User: The target is Protein C10 from Ixodoidea.

Target sequence: MSASICFKENFNSEKAKGALEDILAAFEHPENYARVQNAKDVAGNDMLKHMQVVFPLLTQIKMEVIENYGFTPDGEGVLQFAQLIRQLEREHPDVARLNAELRAQFIPPMVPPSLPDH

Starting antibody Fv: VH: QVQLVESGGGVVRPGRSLRLSCAASGFTFSGYDMNWVRQAPGKGLEWVAYIEHVLGNKYYRDSVKGRFTISRDDSKNTLYLQMNSLRTEDTAVYYCARDDEIDDEEDGEIPTFLVWGLGTTVTVSS VL: DIVMTQSPLSLSVTPGEPASISCRSSQSVNPSNPDSSLDWYLQKPGHSPQLLIYLISKRFSGVPDRFSGSGSGTEYTLKISRVEAEDVGVYYCMQRFLVFTTFGQGTKLEIK

A model of the two together, with the target as the first chain:
């Protein structure tokens, strides 16, 4: 029994960049755009609403994209993908930048600060 | 070797401002997300703010939004917390904490807090 | 608005006896979510917090095996099988979701 077969053995920084770009593009794709924007509008800056309506939608879209890269379209595949991305971002600044952009999509917007500057 | 040293605490009246600093050494500061965590006298730990190192995005607990600003200067290896409109409930020891990762063979790299400073005390009283 | 509720808030234990601390979260930790985790910290008197348990049940390097963590959903437990004098301090559960972290109120452990 090989426990390591679940990983894509040739998943490298170029595939990681492609996968992250594809996920970000999928959020903007006409098939998804209206649903994504509506979920974000409903949630606003509320973390609990964000977790309930935005996060599941974006995760489902992410699962569909990473399946094309050999990950199972479920929680295990998402976890394995995230682990490989974290490993790669340390030595690959373009992967780190794309991953930071992806994470920002999952996080509720902050209320803009309006405090006077000293 | 890895160190975080906070400074800038003091005693101030409500409504005033303070700026905390956290000097980092022994690691590549620009490669880590950073946090502020506080602890009021006789109370528990309370996360305050987070700053991301790649894009510089900033996140805050609700009770400090609009009053506190987290920032970093990677050229000086220093994390900052600008605290405006201070209230008595902001009285606490303020820690900076590095956003660390544990290399776990089974689950990969797991985010956690391993490196903390010793804290700096802020007292807000009339 | 994640809330972590610990019980008990204070615990007085005879050396050599077990201790158990529970933590209830308003939002479940999903082990299939790489951005969701639950950790346990100990803050000894006069010191910064130190990690004991990460990902619900995994002991951090150097933590004695008398410490164990368990739980799922919204309920989590830290157990100490035989309390020793150096275990004195305040124990915190912490839930992380993405960049956001929330600590429990703390449980102060003292020796009788």
């Amino acid at each position: 029994m090989s426990a390591s077969i679940c990983f894509k053995e040739n998943f490298n920084s170029e595939k990681a960049k492609g996968a992250l770009e594809d996920i970000l593009a999928a959020f903007e794709h006409p098939e998804n755009y209206a649903r994504v924007q509506n979920a974000k509008d409903v949630a606003g800056n509320d973390m609990l609403k964000h977790m309930q309506v935005v996060f599941p939608l974006l995760t489902q879209i992410k699962m569909e994209v990473i399946e094309n890269y050999g990950f199972t379209p479920d929680g295990e595949g998402v976890l394995q993908f995230a682990q490989l991305i974290r490993q790669l971002e340390r030595e690959h600044p373009d992967v780190a930048r794309l991953n930071a952009e992806l994470r920002a999509q999952f996080i509720p917007p902050m209320v803009p600060p309006s405090l006077p500057d000293h | 070797q890895v160190q975080l040293v906070e400074s800038g605490g003091g005693v101030v009246r409500p409504g005033r401002s303070l700026r905390l600093s956290c000097a980092a050494s022994g690691f590549t500061f620009s490669g880590y997300d950073m946090n502020w965590v506080r602890q009021a006298p006789g109370k528990g730990l309370e996360w305050v703010a987070y700053i991301e190192h790649v894009l510089g995005n900033k996140y805050y607990r609700d009770s400090v939004k609009g009053r506190f600003t987290i920032s970093r200067d990677d050229s000086k290896n220093t994390l900052y917390l600008q605290m405006n409109s201070l209230r008595t409930e902001d009285t606490a020891v303020y820690y900076c904490a590095r956003d660390d990762e544990i290399d776990d063979e089974e689950d990969g790299e797991i985010p956690t807090f391993l490196v903390w400073g010793l804290g700096t005390t802020v007292t807000v009283s009339s | 608005d994640i809330v972590m509720t610990q019980s008990p808030l204070s615990l007085s234990v005879t050396p050599g006896e077990p201790a158990s601390i529970s933590c209830r979260s308003s939002q479940s930790v999903n082990p299939s979510n790489p951005d969701s985790s639950l950790d346990w910290y100990l803050q000894k008197p006069g010191h910064s917090p130190q990690l004991l348990i990460y990902l619900i049940s995994k002991r951090f390097s150097g933590v004695p095996d008398r410490f164990s963590g368990s739980g799922s959903g919204t309920e989590y437990t830290l157990k100490i099988s035989r309390v020793e004098a150096e275990d004195v301090g305040v124990y915190y559960c912490m839930q992380r979701f993405l960049v956001f972290t929330t600590f429990g109120q703390g449980t102060k452990l003292e020796i009788k």

Advisor: Every structure and binding effect described here is a computational prediction, not a measurement.

User: Gain, loss or no change from H:E52I with L:V99L? H: and L: mark the binder's heavy and light chains, each numbered sequentially; target residues have no prefix.

Advisor: A large predicted loss. In the starting design, our template, H:E52 in CDR-H2 grazes A100, and L:V99 in CDR-L3 rests against I107. The mutant cannot be placed reliably on the target, so contacts cannot show which substitution does the damage. Neither is kept.

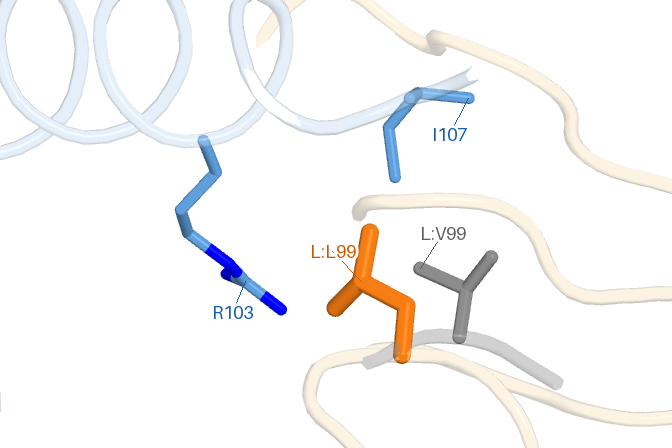
L:V99L near R103 and I107, with the old side chain gray, the new one orange and target residues blue. Dashes in these pictures mark polar contacts in a single prediction; the text goes by what most predictions agree on, which may be fewer bonds.

User: Determine whether binding rises after H:K58N with L:P34Y.

Advisor: No, predicted binding stays about flat. Either residue at H:58 in CDR-H2 only brushes M110. In CDR-L1, L:P34 sits against V78, L79 and A82 and makes a backbone hydrogen bond to R86, whereas tyrosine finds no lasting partner. L:Q27 also leaves M51, and L:N33 leaves F55. The contacts do not explain why this costs so little. The template is unchanged.

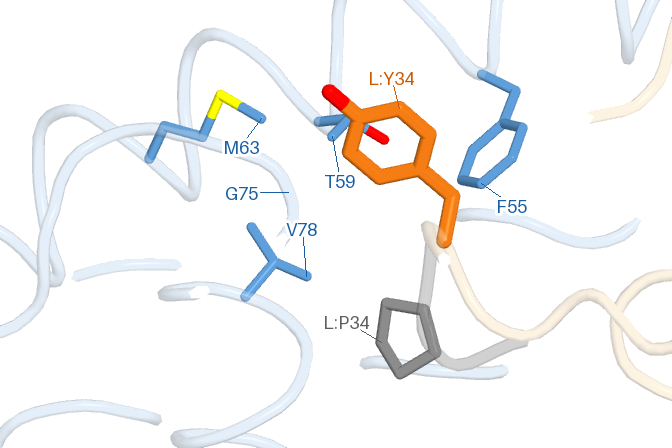
L:P34Y, with the old binder overlaid on the new pose, near F55, T59, M63, G75 and V78.

User: Does L:N33D weaken binding?

Advisor: No, modelled binding looks unaffected. Aspartate is about the size of asparagine and lies against F55 as before, despite its charge. Framework residue H:K65 gains a hydrogen bond to the backbone of N45, without evident benefit. The template keeps asparagine.

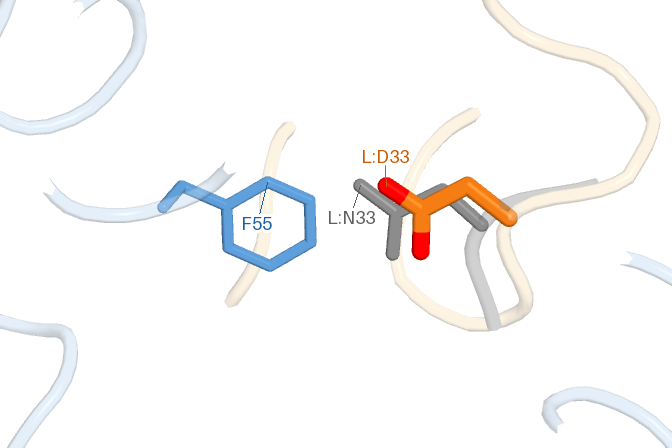
L:N33D beside the target's F55.

User: Does L:D35Y make the binder stick better to the target?

Advisor: No, computed binding stays roughly where it was. This CDR-L1 position trades a salt bridge with R86 for a hydrogen bond to K62, while H:D33 gains a salt bridge with R103. The new polar contacts may offset the lost one. The substitution is not adopted.

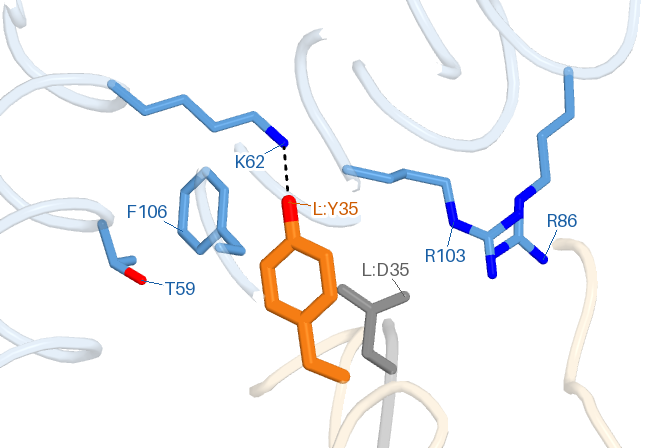
L:D35Y among T59, K62, R86, R103 and F106.

User: Gain, loss or no change from H:E101Q with L:S32F?

Advisor: A predicted gain. In CDR-H3, H:E101 gives up its salt bridge with R90, and the glutamine only skims R86. In CDR-L1, L:S32 hardly reaches G75 and L79, while phenylalanine settles onto G75. Glycine leaves room for a ring to approach the helix, which may be the advantage, but this mutant cannot separate the two effects. Both substitutions enter the template.

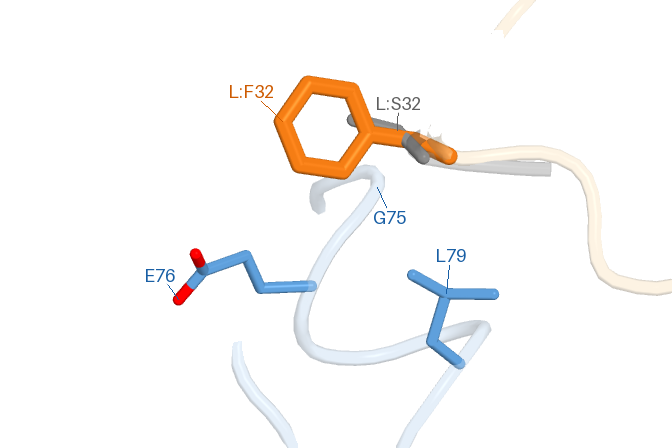
L:S32F beside G75, E76 and L79.

User: Determine whether binding rises after L:F97V with L:L98V.

Advisor: No, it is predicted to fall. In CDR-L3, L:F97 covers M47, M51 and F55, and valine loses M47. At L:98, valine keeps F55 and I107 but exchanges F106 for R103. L:N33 also loses F55, and L:P34 loses L79. The smaller side chains probably fill this hydrophobic surface less well, and new polar links from H:E52 to R103, H:K65 to N45 and H:D107 to Q83 do not compensate. The template stands.

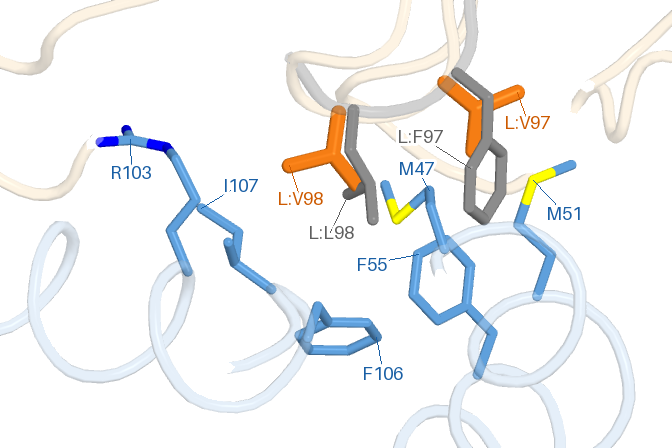
L:F97V and L:L98V with M47, M51, F55, R103, F106 and I107.

User: Does H:E109Y weaken binding?

Advisor: No, it strengthens predicted binding. H:E109 in CDR-H3 leans on R86 and forms a salt bridge with R90. Tyrosine lies across R86, Q87 and R90, hydrogen-bonds to R90, and makes backbone hydrogen bonds to Q83 and R86. An aromatic ring suits the long, flat-ended arginine and glutamine side chains, and this broader fit plausibly outweighs the lost charge pair. H:E109Y joins the template.

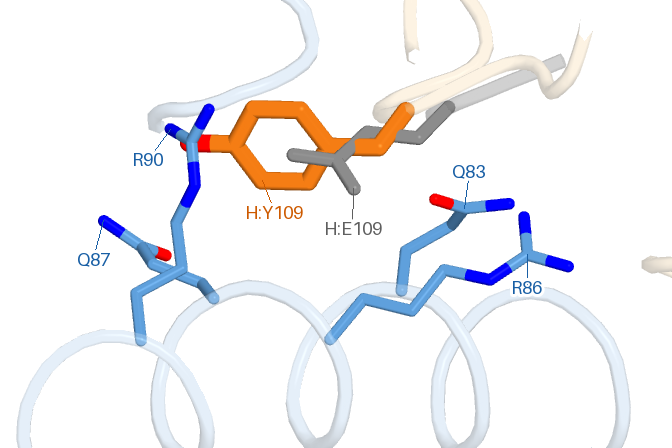
H:E109Y with Q83, R86, Q87 and R90.

User: Does L:F32T give the binder a better hold?

Advisor: No, it makes modelled binding worse. Phenylalanine covers G75 and E76 in this template, while threonine reaches only G75. Because this substitution comes alone, it supports the idea that the large ring contributes in its own right. L:F32 stays.

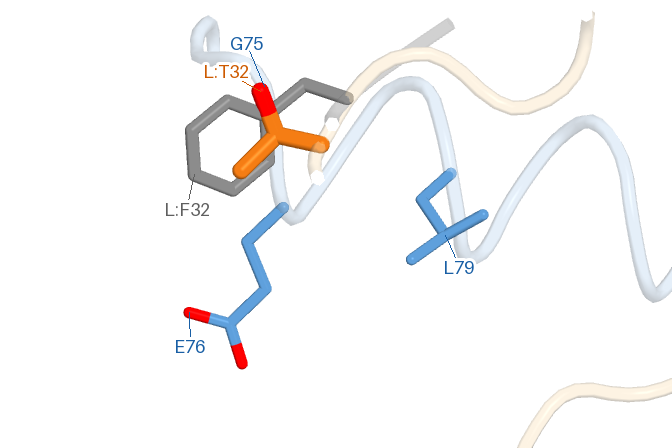
L:F32T beside G75, E76 and L79.

User: Gain, loss or no change from H:E106F?

Advisor: Essentially no change is predicted. H:E106 in CDR-H3 has no consistent target partner, and phenylalanine merely grazes M1, so the ring seems to find little to cover. H:D107 loses its backbone hydrogen bond to Q83 at no apparent cost. The mutant is set aside.

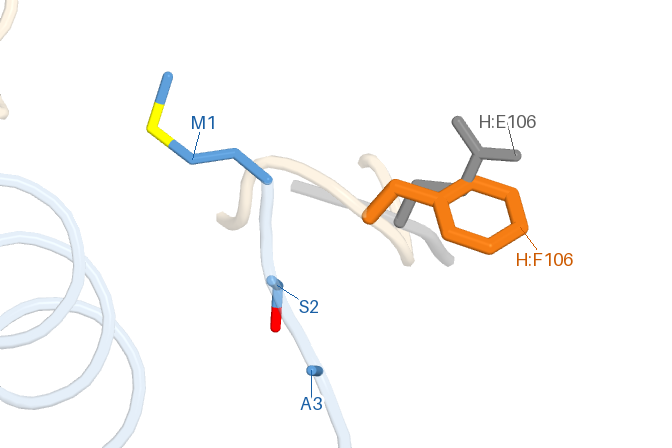
H:E106F near M1, S2 and A3.

User: Determine whether binding rises after H:D107Y.

Advisor: No, computed binding falls sharply. This CDR-H3 position swaps a backbone hydrogen bond to Q83 for packing against L79. H:Y109 also loses its backbone bond to Q83, and R103 forms a salt bridge with H:E52 instead of L:D35. The bulky ring may shift the loop and disturb its neighbours. The template keeps aspartate.

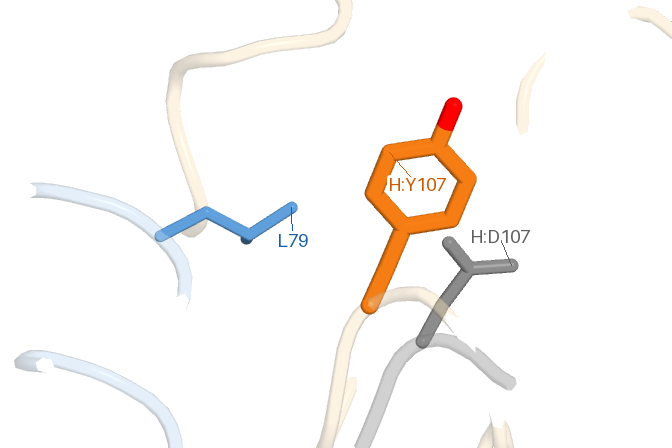
H:D107Y beside the target's L79.

User: Does H:E52D weaken binding?

Advisor: Yes, in the prediction it does. Glutamate makes only glancing contact with A100, and the shorter aspartate holds none. Further away, H:Y109 loses its backbone bond to Q83, and L:D35 loses its salt bridges with R86 and R103. Since the charge is unchanged, glutamate's length may support the interface indirectly. H:E52 stays.

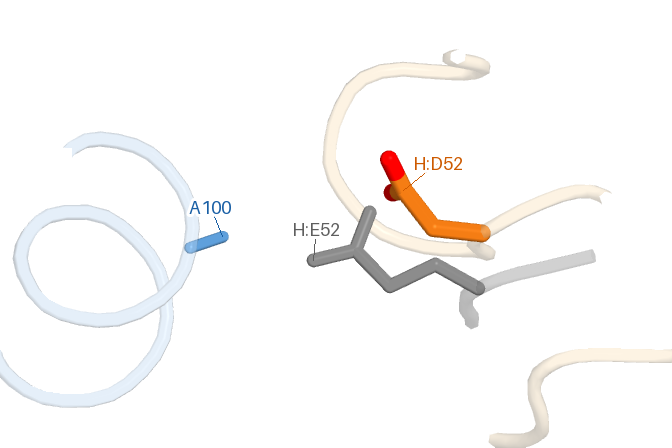
H:E52D near the target's A100.

User: Does L:N33D make the current template stick better?

Advisor: Yes, it improves predicted binding greatly. The residue itself still rests on F55, but L:N30 now meets F55 too, and L:F32 gains F55 and T59. Aspartate seems to help CDR-L1 settle more closely. The same substitution is neutral in the starting design, so its benefit apparently depends on those adopted since, perhaps L:S32F, although no mutant isolates that link. L:N33D enters the template.

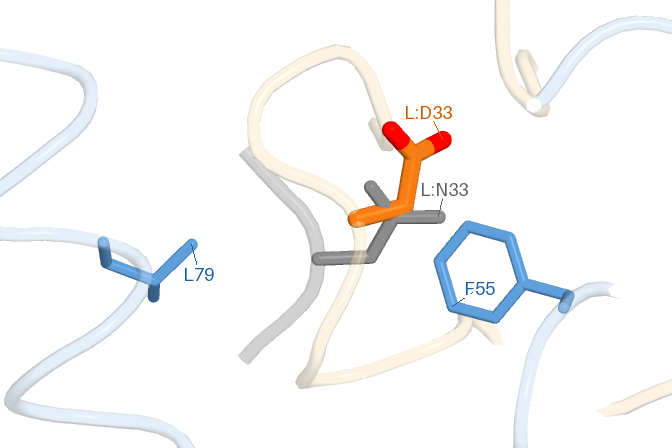
L:N33D with F55 and L79.

User: Gain, loss or no change from L:R96W with L:F97V?

Advisor: A large loss is predicted. L:R96 in CDR-L3 sits near the similarly positive R103; tryptophan removes that pairing but makes no stable contact. Valine at L:97 still meets M47, M51 and F55. However, L:N30 and L:F32 both leave F55, and H:Y109 loses its backbone bond to Q83, though H:D107 gains a hydrogen bond there. Either substitution could be responsible, and neither is kept.

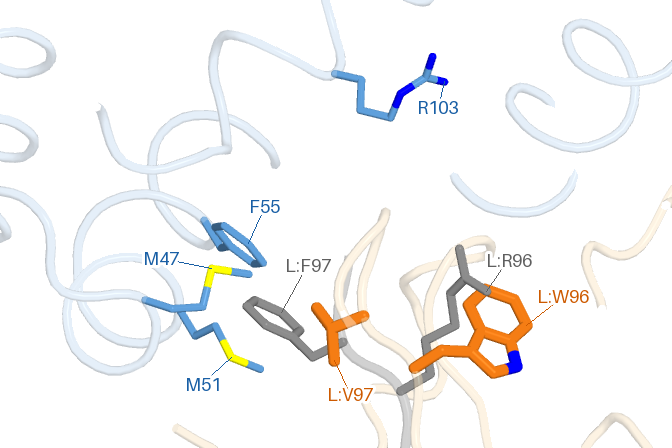
L:R96W and L:F97V with M47, M51, F55 and R103.

User: Determine whether binding rises after H:D107Y on the current template.

Advisor: No, predicted binding again falls steeply. Here aspartate only brushes Q83, and tyrosine gains a backbone hydrogen bond to it. Yet H:Y109 loses its own bond to Q83, and L:F32 leaves F55. In both templates, the cost seems to lie in disturbing other contacts. The substitution is dropped.

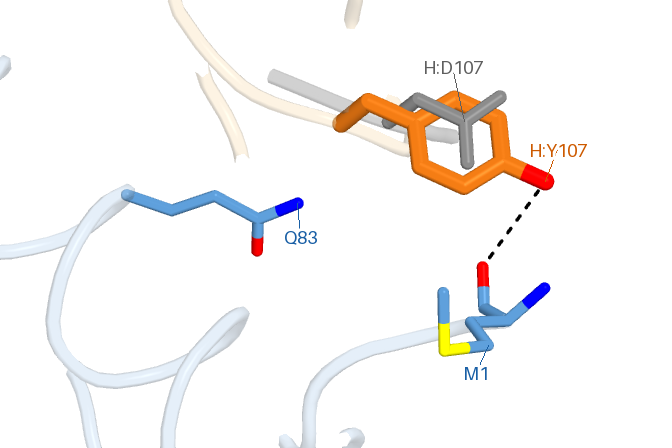
H:D107Y with M1 and Q83.

User: Which design is best overall?

Advisor: The template carrying H:E101Q, H:E109Y, L:S32F and L:N33D. It is predicted to bind far better than the start, with a confidently modelled interface.

Final sequence: VH: QVQLVESGGGVVRPGRSLRLSCAASGFTFSGYDMNWVRQAPGKGLEWVAYIEHVLGNKYYRDSVKGRFTISRDDSKNTLYLQMNSLRTEDTAVYYCARDDQIDDEEDGYIPTFLVWGLGTTVTVSS VL: DIVMTQSPLSLSVTPGEPASISCRSSQSVNPFDPDSSLDWYLQKPGHSPQLLIYLISKRFSGVPDRFSGSGSGTEYTLKISRVEAEDVGVYYCMQRFLVFTTFGQGTKLEIK

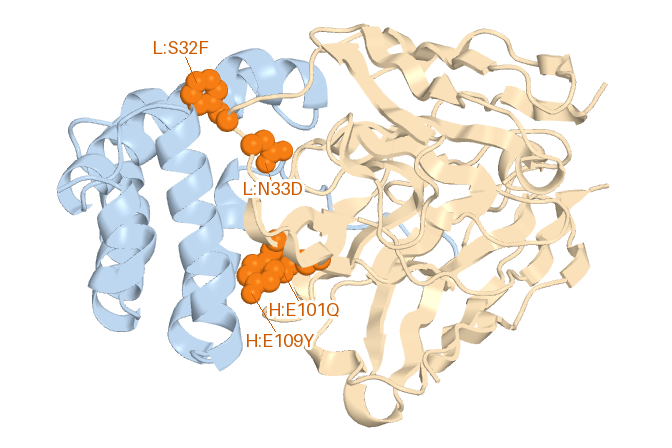
The whole final complex, with the target pale blue, the binder pale orange and side chains that differ from the start as orange spheres.

User: What does this target want from a binder?

Advisor: The predictions favor large hydrophobic side chains over M47, M51, F55, F106 and I107, supplied by L:F97, L:L98 and L:F100, with the aliphatic H:V54 and H:L55 around A100. In CDR-L1 they favor an aromatic ring at L:32, reaching from F55 to G75, together with aspartate at L:33. Along the helix from Q83 to R90, they favor tyrosine at H:109, which combines packing with hydrogen bonds. H:Q101 bonds to R90, and L:D35 pairs with R86 and R103, though tyrosine is tolerated at L:35 in the starting design.

They disfavor tyrosine at H:107, threonine at L:32, shortening H:E52, the H:E52I and L:V99L pair, and both CDR-L3 pairs containing L:F97V. Several of these losses share a broken backbone bond between H:Y109 and Q83, which suggests preserving it and judging each substitution by its effects across the whole interface.